Antibody Fv design against a Mammaliicoccus helix-turn-helix regulator

The target is a helix-turn-helix transcriptional regulator from Mammaliicoccus, possibly a single domain of it: MICLKDPKQFREIIYKKGLSNSGLSKKANVSAATIHNLTREMSFITPITAKKICDALDLDFDVIFRIIENDTTKKSTLA

The starting Fv, numbered sequentially along its heavy (H:) and light (L:) chains, is: VH: QVQLVQSGAEVKKPGSSVKVSCKASGGTFSTHPISWVRQAPGQGLEWMGRILPILDRTNYAQKFQGRVTITADKSTSTAYMELSSLRSEDTAVYYCARGRSPYTPSLGYFAYWGQGTLVTVSS VL: DIQMTQSPSSVSASVGDRVTITCRASQGIDDILAWYQQTPGKAPKLLIYAADSLESGVPSRFSGSGSGTDFTLTISSLQPEDFATYYCQQAYDLPFTFGPGTKVDIK

Modelled complex:
Amino acid sequence: MICLKDPKQFREIIYKKGLSNSGLSKKANVSAATIHNLTREMSFITPITAKKICDALDLDFDVIFRIIENDTTKKSTLA
Amino acid sequence: QVQLVQSGAEVKKPGSSVKVSCKASGGTFSTHPISWVRQAPGQGLEWMGRILPILDRTNYAQKFQGRVTITADKSTSTAYMELSSLRSEDTAVYYCARGRSPYTPSLGYFAYWGQGTLVTVSS
Amino acid sequence: DIQMTQSPSSVSASVGDRVTITCRASQGIDDILAWYQQTPGKAPKLLIYAADSLESGVPSRFSGSGSGTDFTLTISSLQPEDFATYYCQQAYDLPFTFGPGTKVDIK
């Protein structure tokens, strides 16, 4: 399960890159609903969606995302 | 199969609080948001809020902000909804509900519902 | 908040009739819409998700269509067990919101 490390950090990164949520949606080719729900901490995202967002922001996965395992929460806290 | 079983009906006086439980079985609990939806007699459905247990992250509808508290106990696979400062308008059946998937948008399509808990607020 | 409306509020129909219910969102919600059936005294039952996808175990006489702001639920040939209240619900943004319901009664 992939989620944001820090939603506040993510919003700040988007703003510093001169993007709105809709701007990121267009640039990443990801639905506006997905970006909106991600920034409100409503959902997990798929690996494909995470890659699209990272490519659009020119960031490595580890900068903004973490992985949570259903059965082992210890891995989700090591990043 | 995922099942959601809720605590029994309650009768409350105005100004008090109620805490309804929702025990999940037959699937993964911690990664799937559990929502609370209420229905006043003869009325429609109203989403109150939800919890994502693995992150202990809650979201509340603004109408209920400050009066509702949603919690989860991962060790018992149980979610709770507590509504305080009860009024007669809070008389409703309270449901817990969840989607089949932890992913947007599917997490918002409620495939699984508890049986409902009638809360009656009367003086 | 995204407001959901439904039309009609109620309909009287006979077994075998075709019933169409409409749902309108106050803003675009793509296809991120669900339909539920509720019989008295029971929890809602998911019928349709993603505007037009049939939930497992739901009879094929139910169908959904639409995107953006305008959506429809169609029951092609009404059966006795279909007399119920039907709700649309958007899952596009928080708070999730439901339409006010459409009651389908026996004529």

All structures and binding effects described here are computed predictions, and none has been measured.

Step 1 makes the swap H:L107F in CDR-H3. The starting design has no reliable pose, so H:Leu107 has no known partners on the target. Predicted binding is essentially unchanged, and the starting design remains the running best. The variant cannot be placed reliably either, so a larger hydrophobic side chain here is not enough to settle the complex.

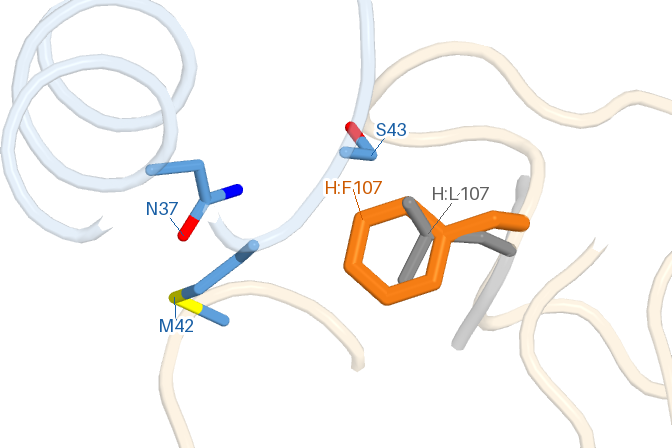
H:L107F near target Asn37, Met42 and Ser43, with the old side chain in gray, the new one in orange and the target's residues in blue. In every panel, a dashed line is a polar contact in that particular model; a bond that most other predictions lack is treated as absent in the text.

Step 2 combines H:I54H + L:D93Q, in CDR-H2 and CDR-L3, where neither old residue yet has assignable contacts. The pair is predicted to weaken binding and is dropped. The pose stays uncertain. One swap makes a hydrophobic position polar and the other removes a negative charge, but their effects cannot be separated.

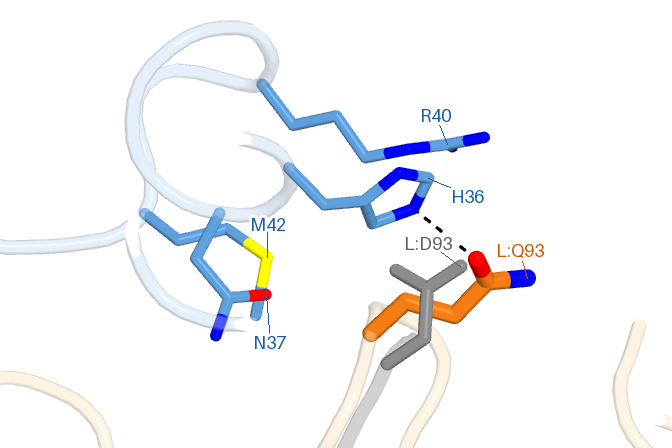
L:D93Q with target His36, Asn37, Arg40 and Met42.

Step 3 tries H:T104R in CDR-H3, again without a dependable picture of what the old residue touches. The variant underperforms in silico and is not kept. It has no settled pose to explain the loss, though a long, charged arginine is a poor substitute wherever a compact polar side chain is needed.

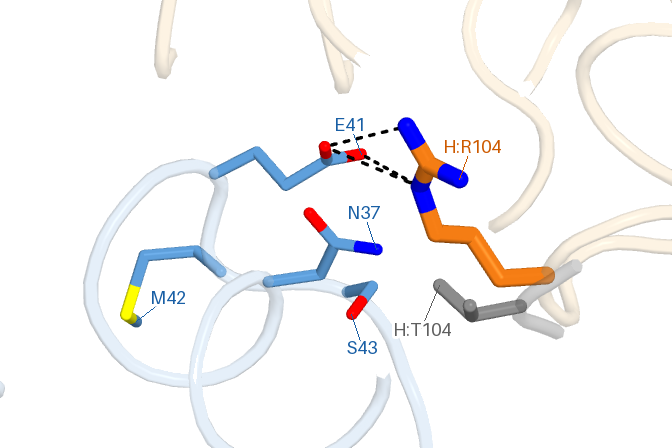
H:T104R with target Asn37, Glu41, Met42 and Ser43.

Step 4 is H:P102T in the same loop, where the contacts of H:Pro102 are likewise undefined. Predicted binding is weaker, so the proline stays. The variant's placement is also unresolved. Proline restricts the backbone, and replacing it may leave CDR-H3 less organized for binding.

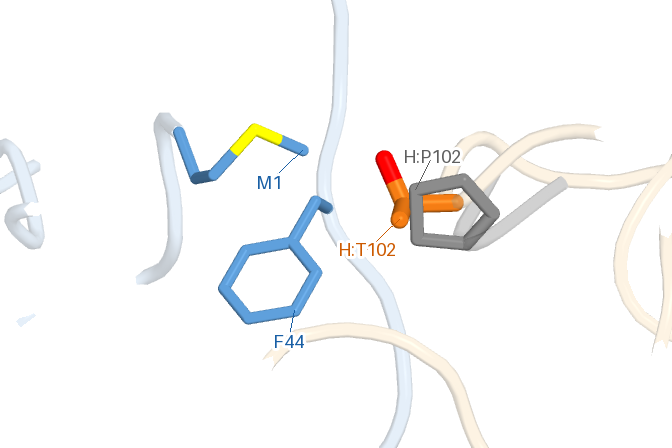
H:P102T with target Met1 and Phe44.

Step 5 moves to CDR-L1 with L:I32F, replacing an isoleucine that has no established target contacts. The swap is predicted to strengthen binding, and this design becomes the running best. A credible pose now appears, with L:Phe32 resting against target Ala33, His36 and Asn37. These residues lie along one face of a helix, and a broad, flat ring probably covers that face better than a branched aliphatic side chain can.

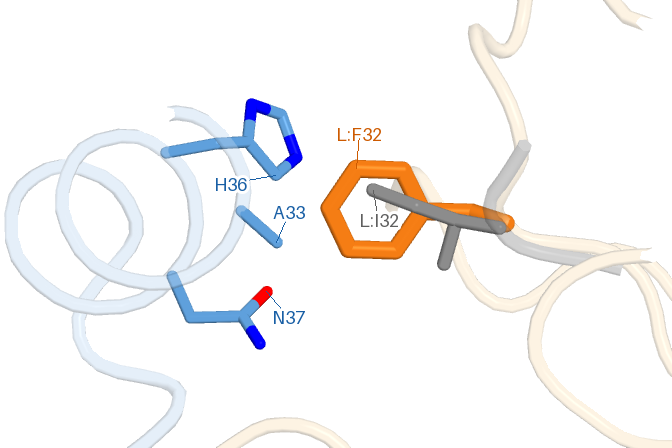
L:I32F with target Ala33, His36 and Asn37, with the two designs superimposed.

Step 6 repeats H:L107F, now in the design carrying L:Phe32, where H:Leu107 lies against target Met42 and Ser43. This time the swap is predicted to stabilize the complex, and it joins the running best. H:Phe107 touches the same two residues, while new contacts form elsewhere: H:Leu55 meets target Ile68, H:Tyr103 meets target Thr46, and H:Pro102 makes a backbone-to-backbone hydrogen bond with target Phe44. The larger ring may help seat the heavy-chain loops. The contrast with step 1 suggests that a swap can pay off only once another residue has anchored the pose.

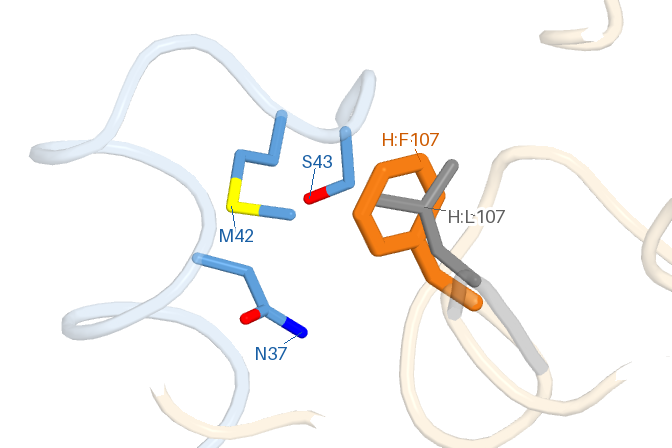
H:L107F with target Asn37, Met42 and Ser43.

Step 7 introduces L:F96W in CDR-L3, where L:Phe96 only grazes target Met42. Predicted binding holds about level, and the phenylalanine is retained. Tryptophan makes the same marginal contact, so extra aromatic surface seems to find nothing more to cover here.

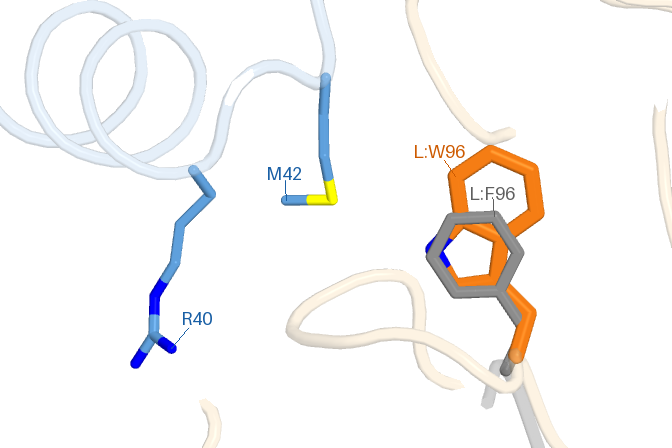
L:F96W with target Arg40 and Met42.

Step 8 removes a hydroxyl from CDR-H3 with H:Y103F. H:Tyr103 sits against target Met1, Phe44, Ile45 and Thr46. The two designs perform about equally in silico, and the running best keeps its tyrosine. Phenylalanine reaches the same four residues, which suggests that the ring does the work on this largely hydrophobic patch and the hydroxyl adds little.

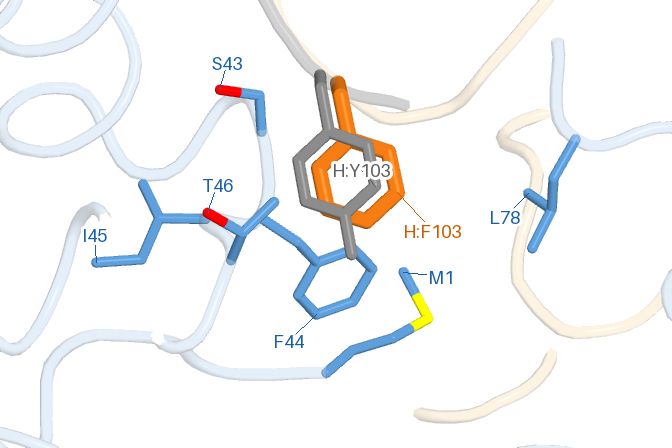
H:Y103F with target Met1, Ser43, Phe44, Ile45 and Thr46.

Step 9 applies L:F32D to the ring that covers target Ala33, His36 and Asn37. Predicted binding is much weaker, and the swap is rejected. The variant no longer has a reliable pose. Aspartate is short and charged, with little surface to lay against the helix and a high cost for burial. Since isoleucine also leaves the pose unsettled, the position appears to need more than simple hydrophobicity, most likely a broad ring.

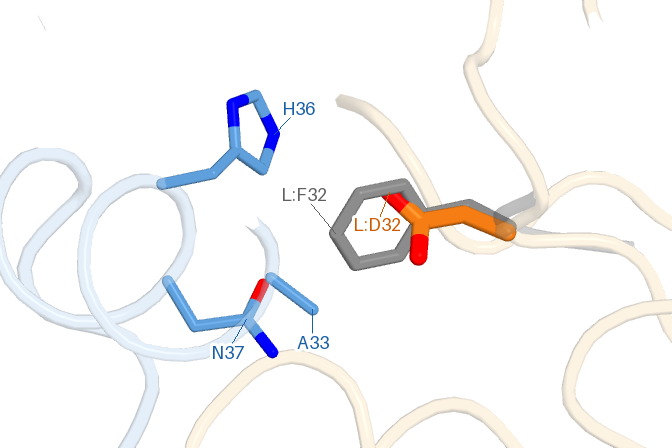
L:F32D with target Ala33, His36 and Asn37, with the two designs superimposed.

Step 10 pairs H:S30K + H:R57N. In CDR-H1, H:Ser30 hydrogen bonds to target Asp71. In CDR-H2, H:Arg57 forms a salt bridge with target Glu41 and a hydrogen bond to its backbone. Together the swaps are predicted to destabilize the complex sharply, and both are discarded. The pose becomes uncertain. Asparagine has neither the charge nor the reach of arginine, so losing the link to target Glu41 is a plausible cause, but the bulkier lysine could also be responsible.

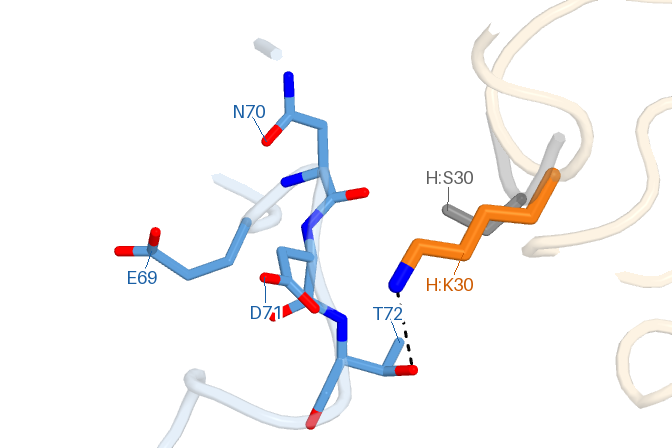
H:S30K with target Glu69, Asn70, Asp71 and Thr72.

Step 11 makes H:F29Q + L:F96R. H:Phe29, in CDR-H1, has no persistent contact with the target, and L:Phe96 just brushes target Met42. The pair outperforms the running best in silico and is carried forward. L:Arg96 forms a salt bridge with target Glu41, while H:Gln29 makes no steady contact. The pose shifts: H:Arg50 also pairs with target Glu41, H:Ile54 and H:Leu55 gain contact with target Phe44, and H:Phe107 leaves target Met42. A positive charge beside the glutamate is an attractive explanation, given that neither aromatic residue made much contact from this position. However, neither swap is tested alone, and H:Gln29 could act indirectly by reshaping its loop.

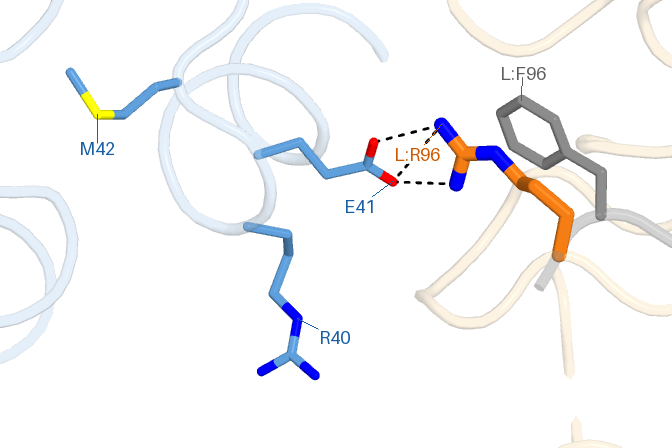
L:F96R with target Arg40, Glu41 and Met42.

Step 12 tests H:P33K in CDR-H1, at a proline with no steady target contact. The swap is predicted to weaken binding greatly and is not adopted. H:Lys33 does form a salt bridge with target Glu41 and a hydrogen bond to the backbone of target Met42, but the pose moves. H:Leu55 trades target Phe44 for Met42, and H:Thr104 loses its packing on target Ala33 while gaining some on Asn37. With two arginines already serving the glutamate, another positive charge may add too little to pay for the disturbed packing. The proline may also support the loop's shape.

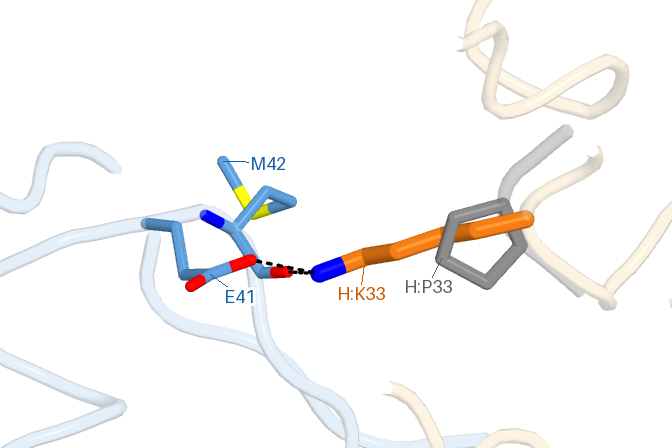
H:P33K with target Glu41 and Met42.

Step 13 enlarges a CDR-H2 residue with H:L55F. H:Leu55 nestles against target Cys3, Phe44 and Ile68. The variant underperforms by a wide margin in silico, so the leucine stays. No dependable pose remains. The patch is hydrophobic, but the likely limit is shape: leucine fits among these three side chains, where a larger, rigid ring may not.

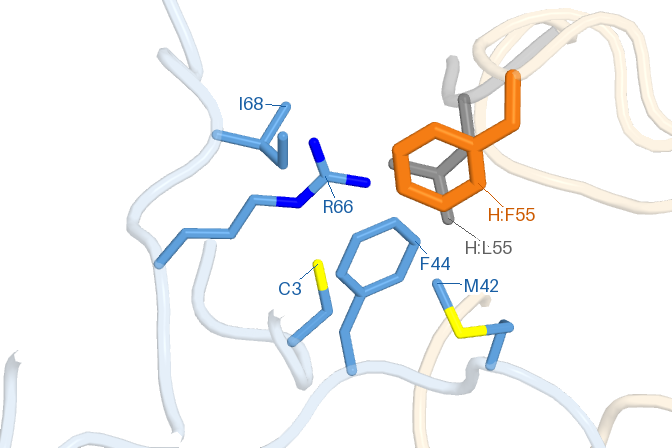
H:L55F with target Cys3, Met42, Phe44, Arg66 and Ile68.

Step 14 changes two CDR-L3 neighbors, L:A91D + L:Y92A. L:Ala91 lightly touches target Asn37 and Glu41, while L:Tyr92 lies against target His36 and hydrogen bonds to it through its own backbone. Predicted binding is far weaker, and neither swap is kept. The variant cannot be placed with confidence. The aspartate would bring a negative charge close to target Glu41, and the alanine removes the ring beside target His36. Either or both could account for the loss.

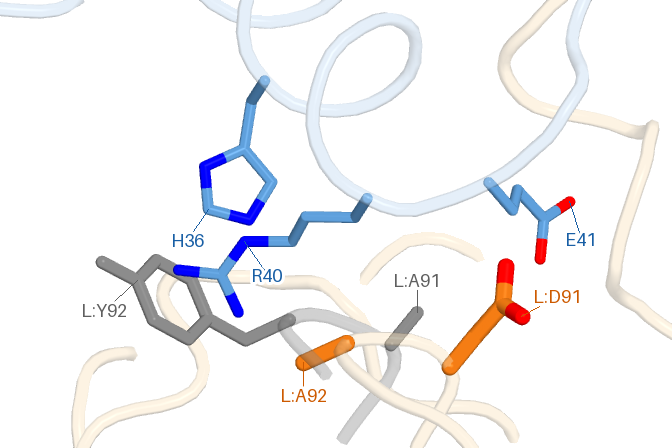
L:A91D + L:Y92A with target His36, Arg40 and Glu41.

Step 15 replaces two arginines through H:R57Q + L:R96K. In the current pose, H:Arg57 packs against target Met42 and L:Arg96 forms a salt bridge with target Glu41. The combination is predicted to destabilize the complex, and both arginines stay. L:Lys96 preserves the salt bridge, whereas H:Gln57 only skims target Met42. The shorter glutamine may give up useful packing, and lysine may hold the carboxylate less well than arginine's forked head group, but the pair does not reveal which matters more.

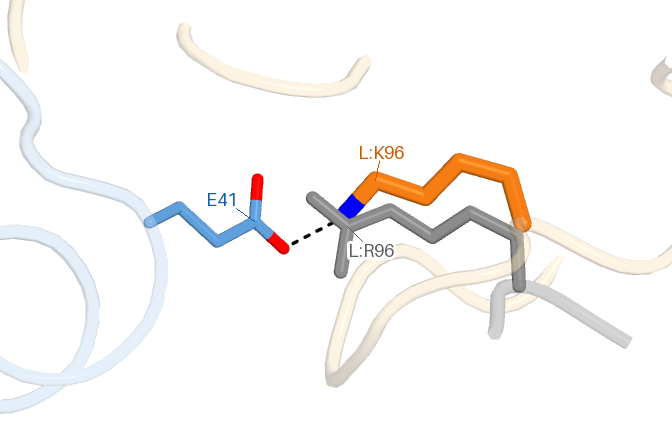
L:R96K with target Glu41.

Step 16 trims CDR-H3 with H:T104A. H:Thr104 rests on target Ala33 and Thr34 and hydrogen bonds to Asn37. The swap is predicted to weaken binding severely and is set aside. The pose shifts, leaving H:Ala104 against target Asn37 and Glu41 with a backbone hydrogen bond to Ser43. H:Phe107 loses contact with target Asn37, and L:Phe32 with target His36. Threonine's hydroxyl and methyl groups probably hold the loop in register with the helix. Alanine lacks both, and the arginine of step 3 is presumably too large to take their place.

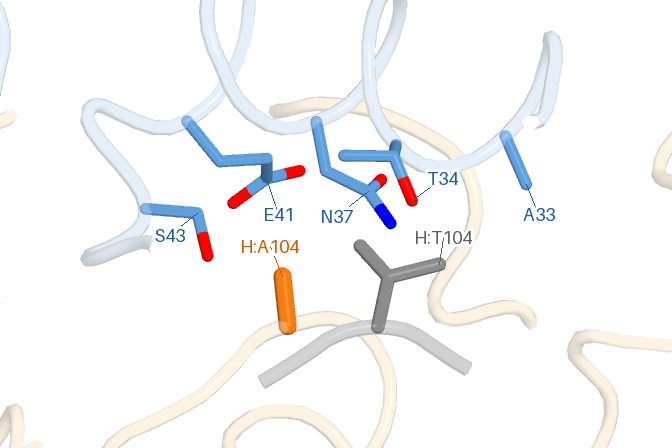
H:T104A with target Ala33, Thr34, Asn37, Glu41 and Ser43.

The best design overall comes from step 11 and carries L:I32F + H:L107F + H:F29Q + L:F96R. Its predicted binding is far stronger than that of the starting design, and its modelled interface is moderately confident.

Its sequence is: VH: QVQLVQSGAEVKKPGSSVKVSCKASGGTQSTHPISWVRQAPGQGLEWMGRILPILDRTNYAQKFQGRVTITADKSTSTAYMELSSLRSEDTAVYYCARGRSPYTPSFGYFAYWGQGTLVTVSS VL: DIQMTQSPSSVSASVGDRVTITCRASQGIDDFLAWYQQTPGKAPKLLIYAADSLESGVPSRFSGSGSGTDFTLTISSLQPEDFATYYCQQAYDLPRTFGPGTKVDIK

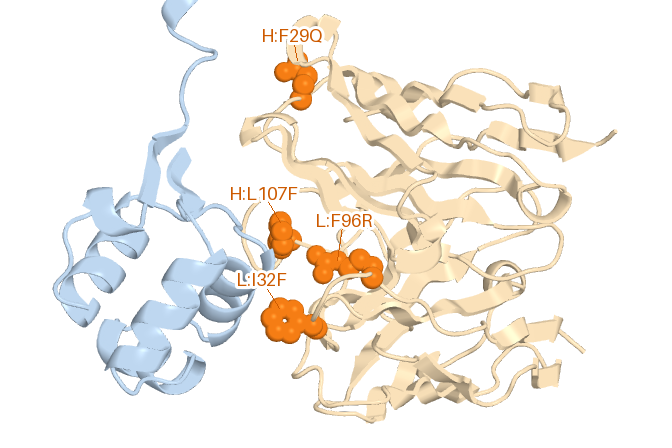
The whole final complex, with the target in pale blue, the binder in pale orange and the side chains that differ from the start as orange spheres.

The predictions favor a binder that grips the target helix running from Ala33 to Glu41. That calls for an aromatic ring at L:32 over target Ala33, His36 and Asn37, a compact, hydrogen-bonding threonine at H:104, and phenylalanine at H:107 against target Asn37, Glu41 and Ser43. L:Tyr92 adds a ring beside target His36. Charges are complementary in the favored design: H:Arg50 and L:Arg96 pair with target Glu41, which L:Leu94 also touches, and L:Asp93 pairs with target Arg40.

On the neighboring hydrophobic surface, the predictions favor close-fitting nonpolar side chains. H:Ile54 and H:Leu55 cover target Phe44 and Ile68, with the leucine also reaching Cys3. H:Pro102 and a ring at H:103, either tyrosine or phenylalanine, cover target Met1 and Phe44. At the edges, H:Thr31 touches target Met1 and the long side chain of H:Arg57 lies against target Met42.

The predictions disfavor aspartate at L:32, a bulky ring at H:55, alanine or arginine at H:104, and the tested replacements of H:Pro33 and H:Pro102. Shortening H:Arg57 and placing an acid near target Glu41 also look risky, although both are seen only in paired swaps. Above all, they argue against gaining a salt bridge at the expense of the packing that holds the pose.